# Fitting a nanobody to excinuclease ABC subunit C

How do you grip a surface where greasy side chains sit right beside charged ones? That is the problem posed by this site on excinuclease ABC subunit C from Sphingomonadaceae, where a binder must cover hydrophobic patches on strands and helices while accommodating nearby acids and bases.

The target sequence, possibly one domain of the protein: MKRAYLYIMTNKPFGTLYIGMTNTLPARIFQHKNGTGSDFCRKNGLDRLVYIEEYSSPHEAIRREKAMKAWKRRWKTDLIIKANPGWRDLWDDLNA

The starting nanobody: EVQLVESGGGLVQAGGSLRLSCVASGIRLRFGVLAWYRQPPGNERDWVATIFLRTINYADSVKGRFTVSRDNAKNTLYLQMNSLEPEDTATYYCWDEIRQIWGQGTLVTVSS

The predicted pose of the binder on its target:
């Protein structure tokens, strides 16, 4: 069964946010951390994974990604704070 | 269809312990933003704790006494409640933040 993931990268708490989606979450986050992901993440130093959502289909993840990209910044930061108030890098949680 | 079903509530004496369960169907809990809330009789629902991956946060009133955990293989969220006080008497609900879904609740009564 194919899963899709929406995720948010940042450089620091309350920093610049990048919203993405992928079906290969560890591989994609690794690319962002190594500068081979998006140009935006590379240019802005967005190497901290701070939020994840899992969906059972790519269509659901795409719909969520489009909606969240249209949100006010405060709505995005409020969601992150609710789930991850310390803005911890969740990378190790994926690899554990 | 997503469902959350709590269980494990009951009557317990002050100082006692109780473990609540929340079994999920229709979603996998591993990446969920999941919470426990409680509603004391005649009052509003109060936040108790939130778990997201290995990040867990507690309300000050329960910190040190309550522990949240998750069993991904059983798709179950737990709330271990220790050193219970009469003020912990409430209906306890699990909550999925992403999907905005409540469970049915399980009643906990703490007697002196």
């Amino acid at each position: 069964m194919k899963r899709a993931y929406l995720y948010i990268m940042t450089n620091k708490p309350f920093g610049t946010l990048y919203i993405g989606m992928t079906n290969t979450l560890p591989a994609r986050i690794f690319q962002h951390k190594n500068g081979t992901g998006s140009d935006f993440c590379r240019k802005n130093g967005l190497d901290r994974l701070v939020y994840i959502e899992e969906y059972s289909s790519p269509h659901e993840a795409i719909r969520r990604e489009k909606a969240m990209k249209a949100w006010k910044r405060r709505w995005k930061t409020d969601l992150i704070i609710k789930a991850n108030p310390g803005w911890r890098d969740l990378w190790d949680d994926l690899n554990a | 269809e997503v469902q959350l079903v709590e269980s494990g509530g009951g009557l317990v004496q002050a100082g006692g312990s109780l473990r609540l369960s929340c079994v999920a169907s229709g979603i996998r809990l591993r990446f969920g933003v999941l919470a426990w809330y409680r509603q004391p009789p005649g009052n509003e629902r109060d936040w108790v704790a939130t778990i997201f991956l290995r990040t867990i946060n507690y309300a000050d009133s329960v910190k040190g006494r309550f522990t949240v955990s998750r069993d991904n293989a059983k798709n179950t969220l737990y709330l271990q409640m220790n050193s219970l006080e009469p003020e912990d008497t409430a209906t306890y609900y699990c909550w999925d933040e992403i999907r905005q879904i409540w469970g049915q609740g399980t009643l906990v009564t703490v007697s002196s």

Numbering runs sequentially along each chain, with no antibody scheme. All structures and outcomes here are computed, not measured.

At the start, the binder's CDR1 loop lays F31 against the target's Y5, I52, E54 and L94. CDR2 places F52 against the target's Y51, I52, A83 and L90, and CDR3 pairs E97 with the target's K82. Every edit is to the binder, and each variant is compared with the parent, the best design so far.

## The edge near the target's K82 and P85

Is N57M+E97Y predicted to raise, lower or preserve binding?

Result: Lower it. In CDR2, methionine touches the target's P85 just as asparagine does. In CDR3, tyrosine still leans on the target's K82 but gives up the salt bridge. That loss may matter, though the two edits cannot be separated here.

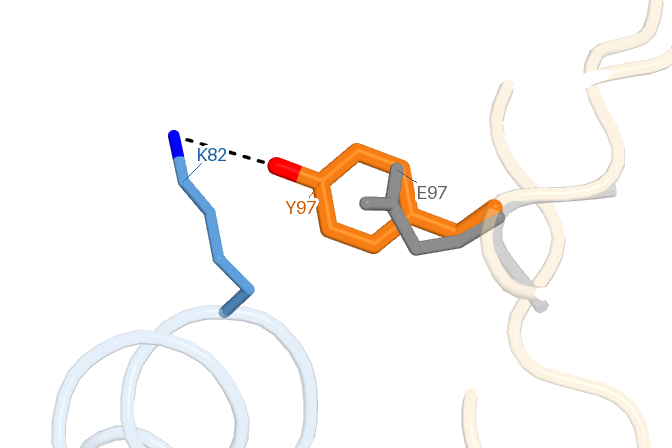
E97Y beside the target's K82, with the old side chain gray, the new one orange and target residues blue. Dashes in these pictures mark polar contacts in a single prediction; the text counts only contacts that most of the models share.

Is it true that N57T would leave predicted binding unaffected?

Result: No, it would rise, and N57T is carried forward. Both side chains rest on the target's P85, so the contacts do not explain the gain. Threonine's compact, branched shape may simply sit better against the proline ring.

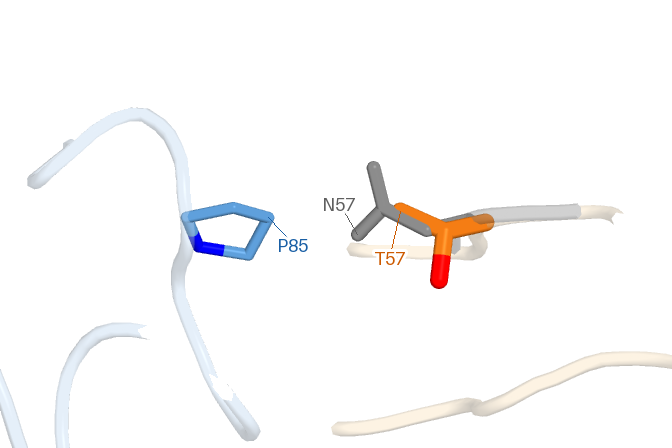
N57T beside the target's P85.

## The aromatic contacts and their polar surroundings

If F31Y+F52L were built, would it be expected to beat the parent?

Result: Probably not; it falls far short. Y31 loses the target's L94, while L52 keeps phenylalanine's partners with a smaller side chain. New hydrogen bonds from the binder's R28 and R30 do not compensate, which suggests that fit in the hydrophobic patches matters more.

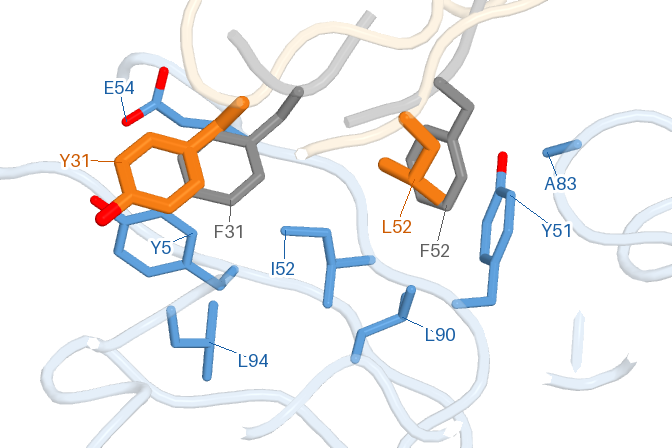
F31Y+F52L among the target's Y5, Y51, I52, E54, A83, L90 and L94.

Does F31Y+R54H raise, lower or preserve modelled binding?

Result: It lowers it. Y31 again loses the target's L94. In CDR2, histidine hydrogen-bonds to the target's D93, replacing a backbone hydrogen bond, but largely lacks arginine's positive charge. Either edit could be responsible.

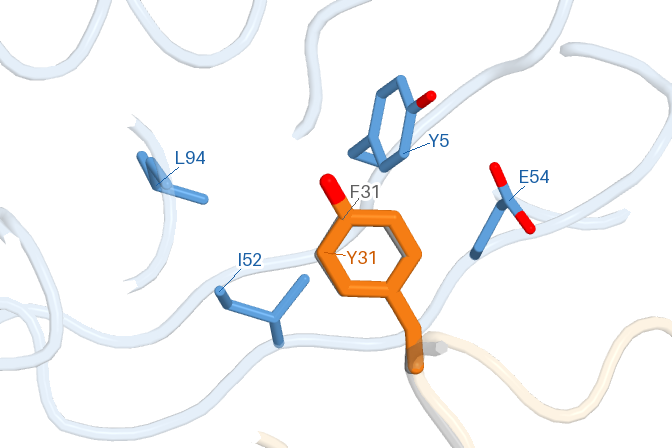
F31Y with the target's Y5, I52, E54 and L94.

Would E97F leave predicted binding unchanged?

Result: No, it would drop. The ring lies against the target's K82 without a salt bridge, and a new hydrogen bond from the binder's R99 to the target's E54 backbone is not enough. An aromatic ring seems a poor trade for the charge here.

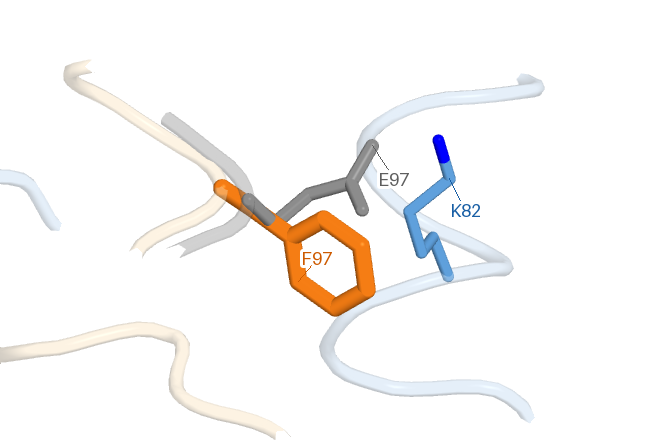
E97F beside the target's K82.

## The rim around the target's D93

Would R54W+T55Q be expected to outdo the parent?

Result: Probably not; it lands far behind. Tryptophan touches the target's D93 without the backbone hydrogen bond, and the binder's L53 loses D93 too. Q55 swaps threonine's hydrogen bond to the target's R88 for one to N84. Two larger side chains may disturb how CDR2 sits.

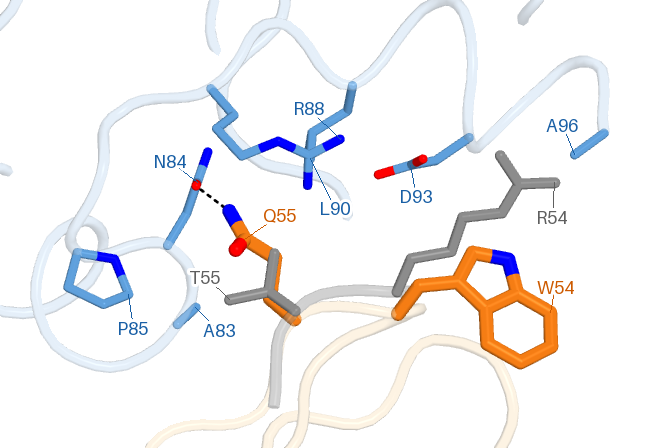
R54W+T55Q near the target's N84, R88 and D93.

Is R30F+R54D predicted to strengthen, weaken or preserve binding?

Result: Weaken it greatly. In the parent, CDR1's R30 hydrogen-bonds to the backbone of the target's L94; phenylalanine cannot, and only grazes D93. D54 puts a negative charge beside that same target aspartate, so repulsion plausibly adds to the loss.

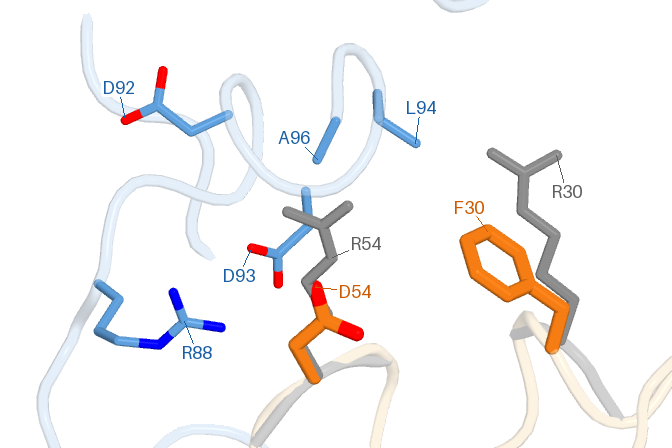
R30F+R54D near the target's D92, D93 and L94.

Is it true that L53M+T55I would make no difference to computed binding?

Result: No, it would rise, and both edits join the parent. M53 trades the target's L90 for I52 while keeping D93. I55 rests on the target's N84, which the binder's F52 now also reaches. Hydrogen bonds from binder positions 54 and 55 disappear, so better packing may outweigh them.

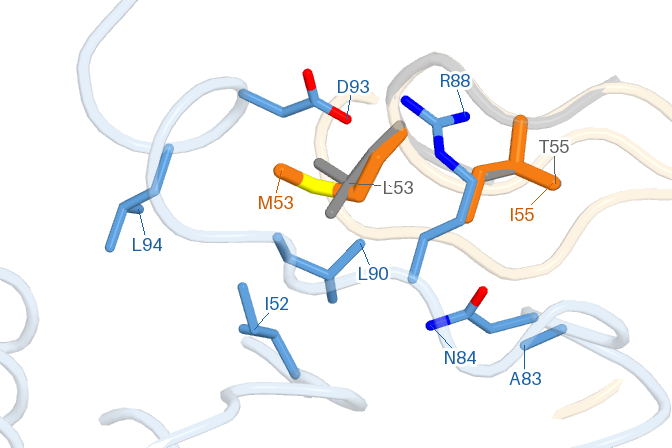
L53M+T55I among the target's I52, N84, R88, L90 and D93.

## The strand face and the hydrophobic patches

If R30K+I98V were made, would it be expected to beat the parent?

Result: Probably not; they would be about even, so the parent stays. In CDR3, valine meets the target's E53 as isoleucine does. K30 drops the hydrogen bond to the target's L94, and the binder's F31 loses L94 too. Neither contact looks indispensable.

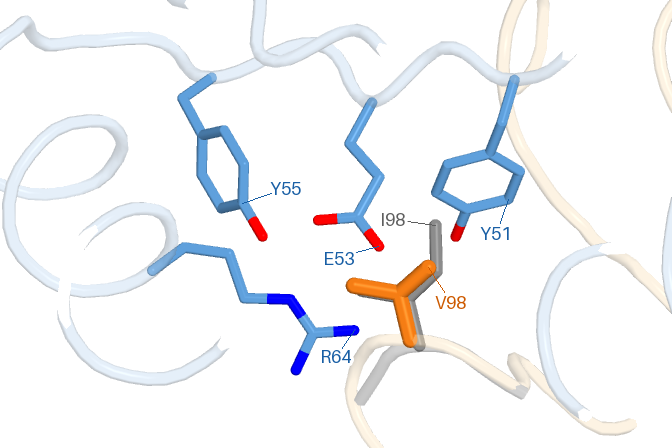
I98V near the target's Y51, E53, Y55 and R64.

Does F31W raise, lower or preserve predicted binding?

Result: It lowers it. Tryptophan keeps phenylalanine's partners and adds the target's L25, but the binder's R28 no longer lies against the target's R3. The larger ring may be an awkward fit despite its longer reach.

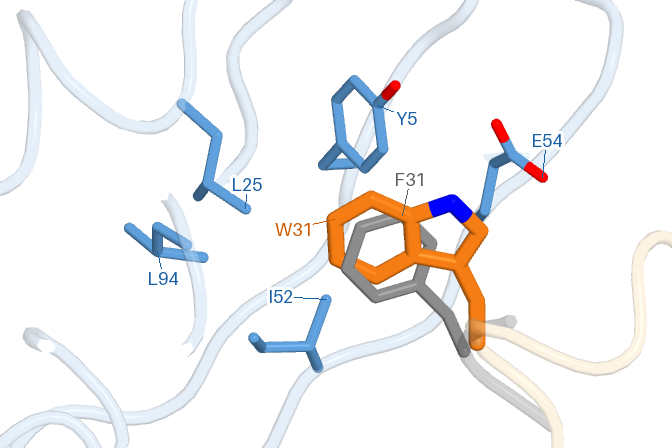
F31W among the target's Y5, L25, I52, E54 and L94.

Would F52M+T57M leave modelled binding unaffected?

Result: No, it would drop sharply. M52 keeps the target's Y51 and L90 but lets go of I52, A83 and N84, while M57 finds no stable partner. The nanobody shifts, and its R28 loses a salt bridge to the target's E54. The rigid ring may help hold the whole binder in register.

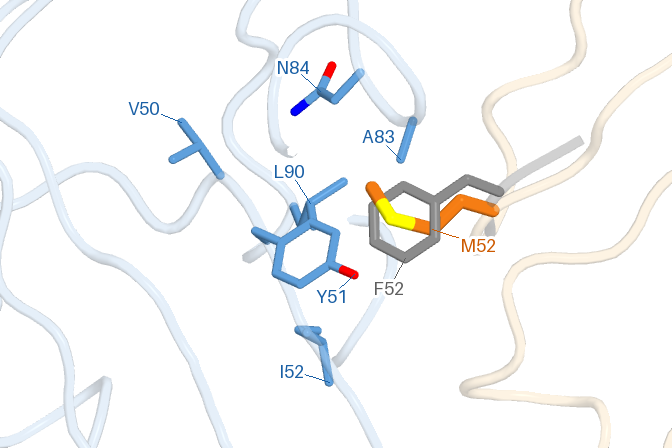
F52M among the target's Y51, I52, A83, N84 and L90.

Would F52L+I55Q be expected to bind better than the parent?

Result: Probably not; it falls far short. L52 loses the target's I52 and N84. Q55 moves from N84 to the target's R88 and L90 and hydrogen-bonds to D93. Even with further hydrogen bonds elsewhere, polar gains apparently cannot offset thinner central packing.

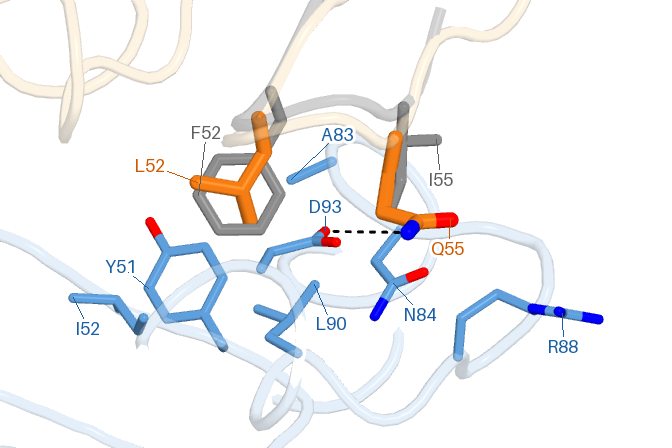
F52L+I55Q near the target's Y51, I52, N84, R88, L90 and D93.

Is F52I predicted to raise, lower or preserve binding?

Result: Lower it greatly. Phenylalanine spans the target's Y51, I52, A83, N84 and L90, whereas the isoleucine variant has no reliable placement, so its contacts cannot be read. This lone edit suggests that being hydrophobic is not enough: the position needs the ring's size and shape.

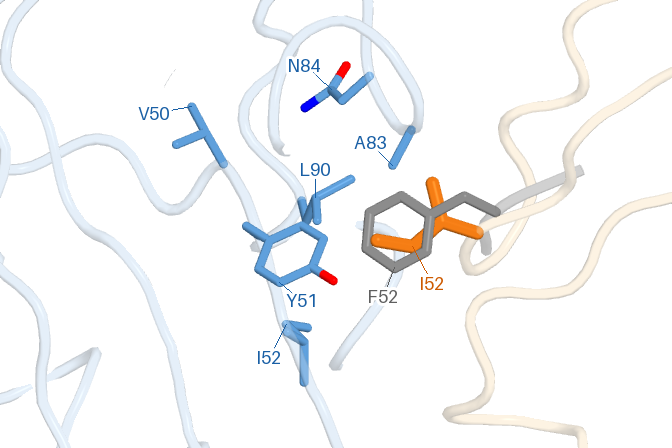
F52I with the target's Y51, I52, A83, N84 and L90.

## CDR3 and the flanking loops

Is it true that E97L+I98P would leave predicted binding unchanged?

Result: No, it would rise, and both edits are carried forward. Leucine gives up the salt bridge but touches the target's L79 as well as K82, something neither aromatic replacement does. Proline keeps the target's E53 and may stiffen CDR3, while the binder's V33 gains the target's Y51. The credit cannot be divided, but the salt bridge is evidently dispensable.

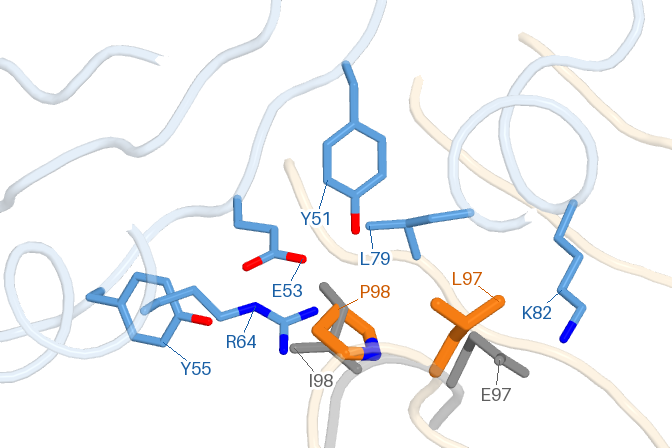
E97L+I98P near the target's E53, L79 and K82.

If R28Y+I55Q were built, would it be expected to beat the parent?

Result: Probably not; it falls short. In CDR1, tyrosine escapes arginine's like-charge neighbor, the target's R3, but also loses that packing and the salt bridge to E54. Q55 touches the target's N84 and R88, as I55 does in this parent. The broken ion pair is a plausible, unproven cause.

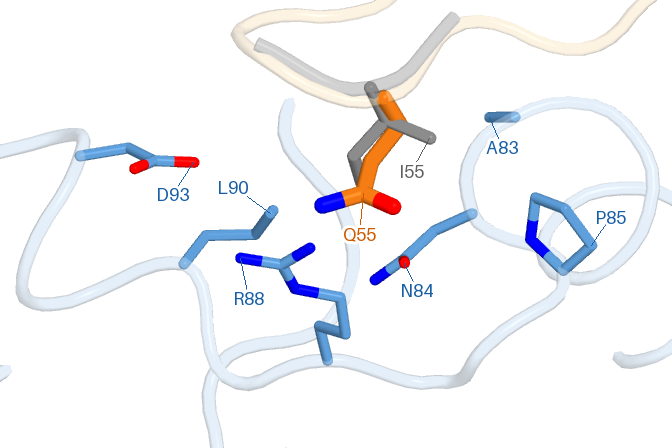
I55Q near the target's N84 and R88.

Does F31Y+P98R raise, lower or preserve computed binding?

Result: It lowers it. Y31 keeps all of phenylalanine's partners this time. R98 adds the target's Y55 and hydrogen-bonds to its E54 backbone, but the binder's R99 loses that same bond and V33 loses the target's Y51. Tyrosine's hydroxyl may be costly to bury, though the contacts give no clear answer.

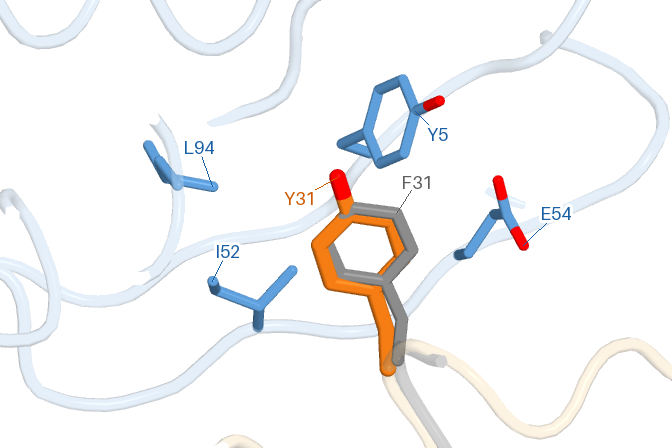
F31Y against the target's Y5, I52, E54 and L94.

Would F52L+R54H leave predicted binding as it is?

Result: No, it would drop. L52 loses the target's I52 and N84, and the binder's M53 also loses I52. H54 offers the target's D93 a hydrogen bond where this parent's arginine forms a salt bridge. Both changes could contribute.

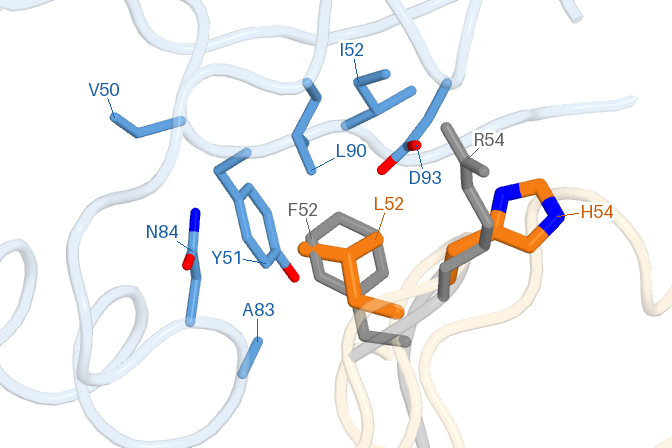
F52L+R54H near the target's Y51, I52, N84, L90 and D93.

Would I55T+P98V be expected to outdo the parent?

Result: Probably not; they would be about even, and the parent stays. Threonine exchanges packing on the target's N84 and R88 for a hydrogen bond to R88, and valine still meets the target's E53. The binder's L97 loses the target's L79, while R54 regains its backbone hydrogen bond to D93. These trades may cancel.

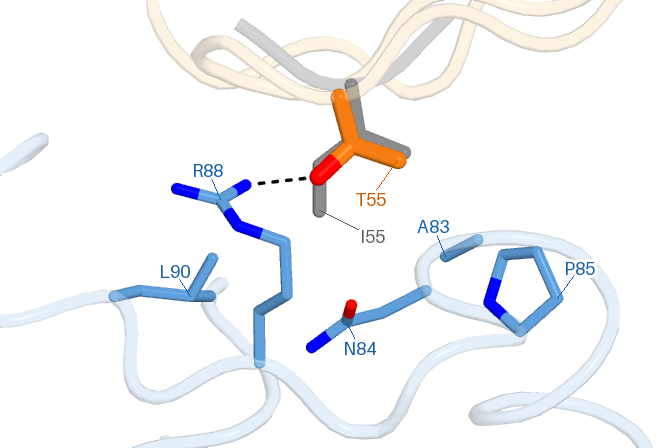
I55T near the target's N84 and R88.

Is R28K+T50V predicted to raise, lower or preserve binding?

Result: Lower it. Lysine stays positive and touches the target's E54, yet loses the salt bridge and the contact with R3. In CDR2, position 50 only brushes the target's K82 either way, while T57 loses the target's P85. Arginine's reach may matter, although neither edit is tested alone.

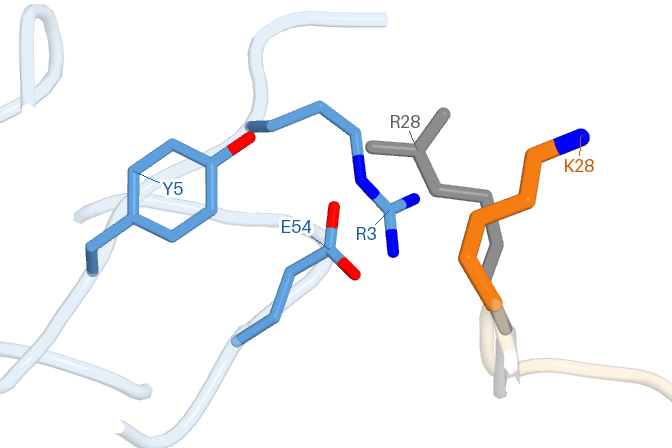
R28K near the target's R3, Y5 and E54.

## What this target wants

The best design carries L53M+T55I+N57T+E97L+I98P. It is predicted to bind far better than the start, with a confidently modelled interface.

Its sequence: EVQLVESGGGLVQAGGSLRLSCVASGIRLRFGVLAWYRQPPGNERDWVATIFMRIITYADSVKGRFTVSRDNAKNTLYLQMNSLEPEDTATYYCWDLPRQIWGQGTLVTVSS

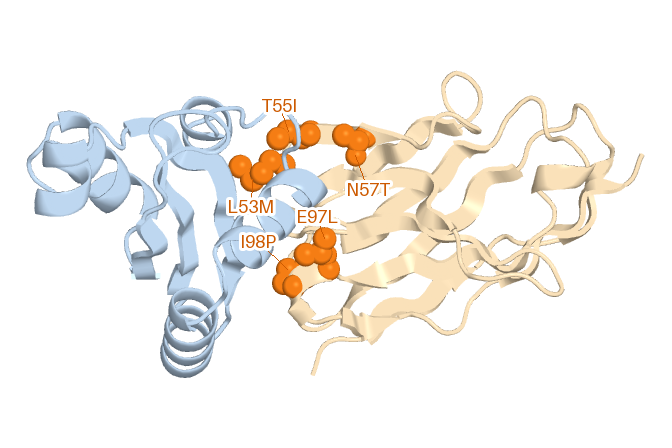
The final complex, with the target pale blue, the binder pale orange and side chains that differ from the start as orange spheres.

The predictions favor phenylalanine at binder positions 52 and 31. F52 covers the target's Y51, I52, A83, N84 and L90, and every variant with a nonaromatic replacement falls behind, usually far behind. F31 lies across the target's Y5, I52, E54 and L94, where tryptophan does worse and tyrosine appears only in losing pairs.

Around those rings, the predictions favor modest, mostly nonpolar side chains: methionine at binder position 53, isoleucine or threonine at 55, threonine at 57 against the target's P85, and leucine at 97 against its L79 and K82. Proline or valine can serve at 98. At the rim, they favor keeping the binder's R28 by the target's E54 and the binder's R54 by the target's D93, though replacements for either come only with other edits.

The predictions argue against an aromatic ring at 97 and, less directly, against glutamine at 55 or an acid facing the target's D93. Above all, they discourage trading the fit of the two phenylalanines for extra hydrogen bonds.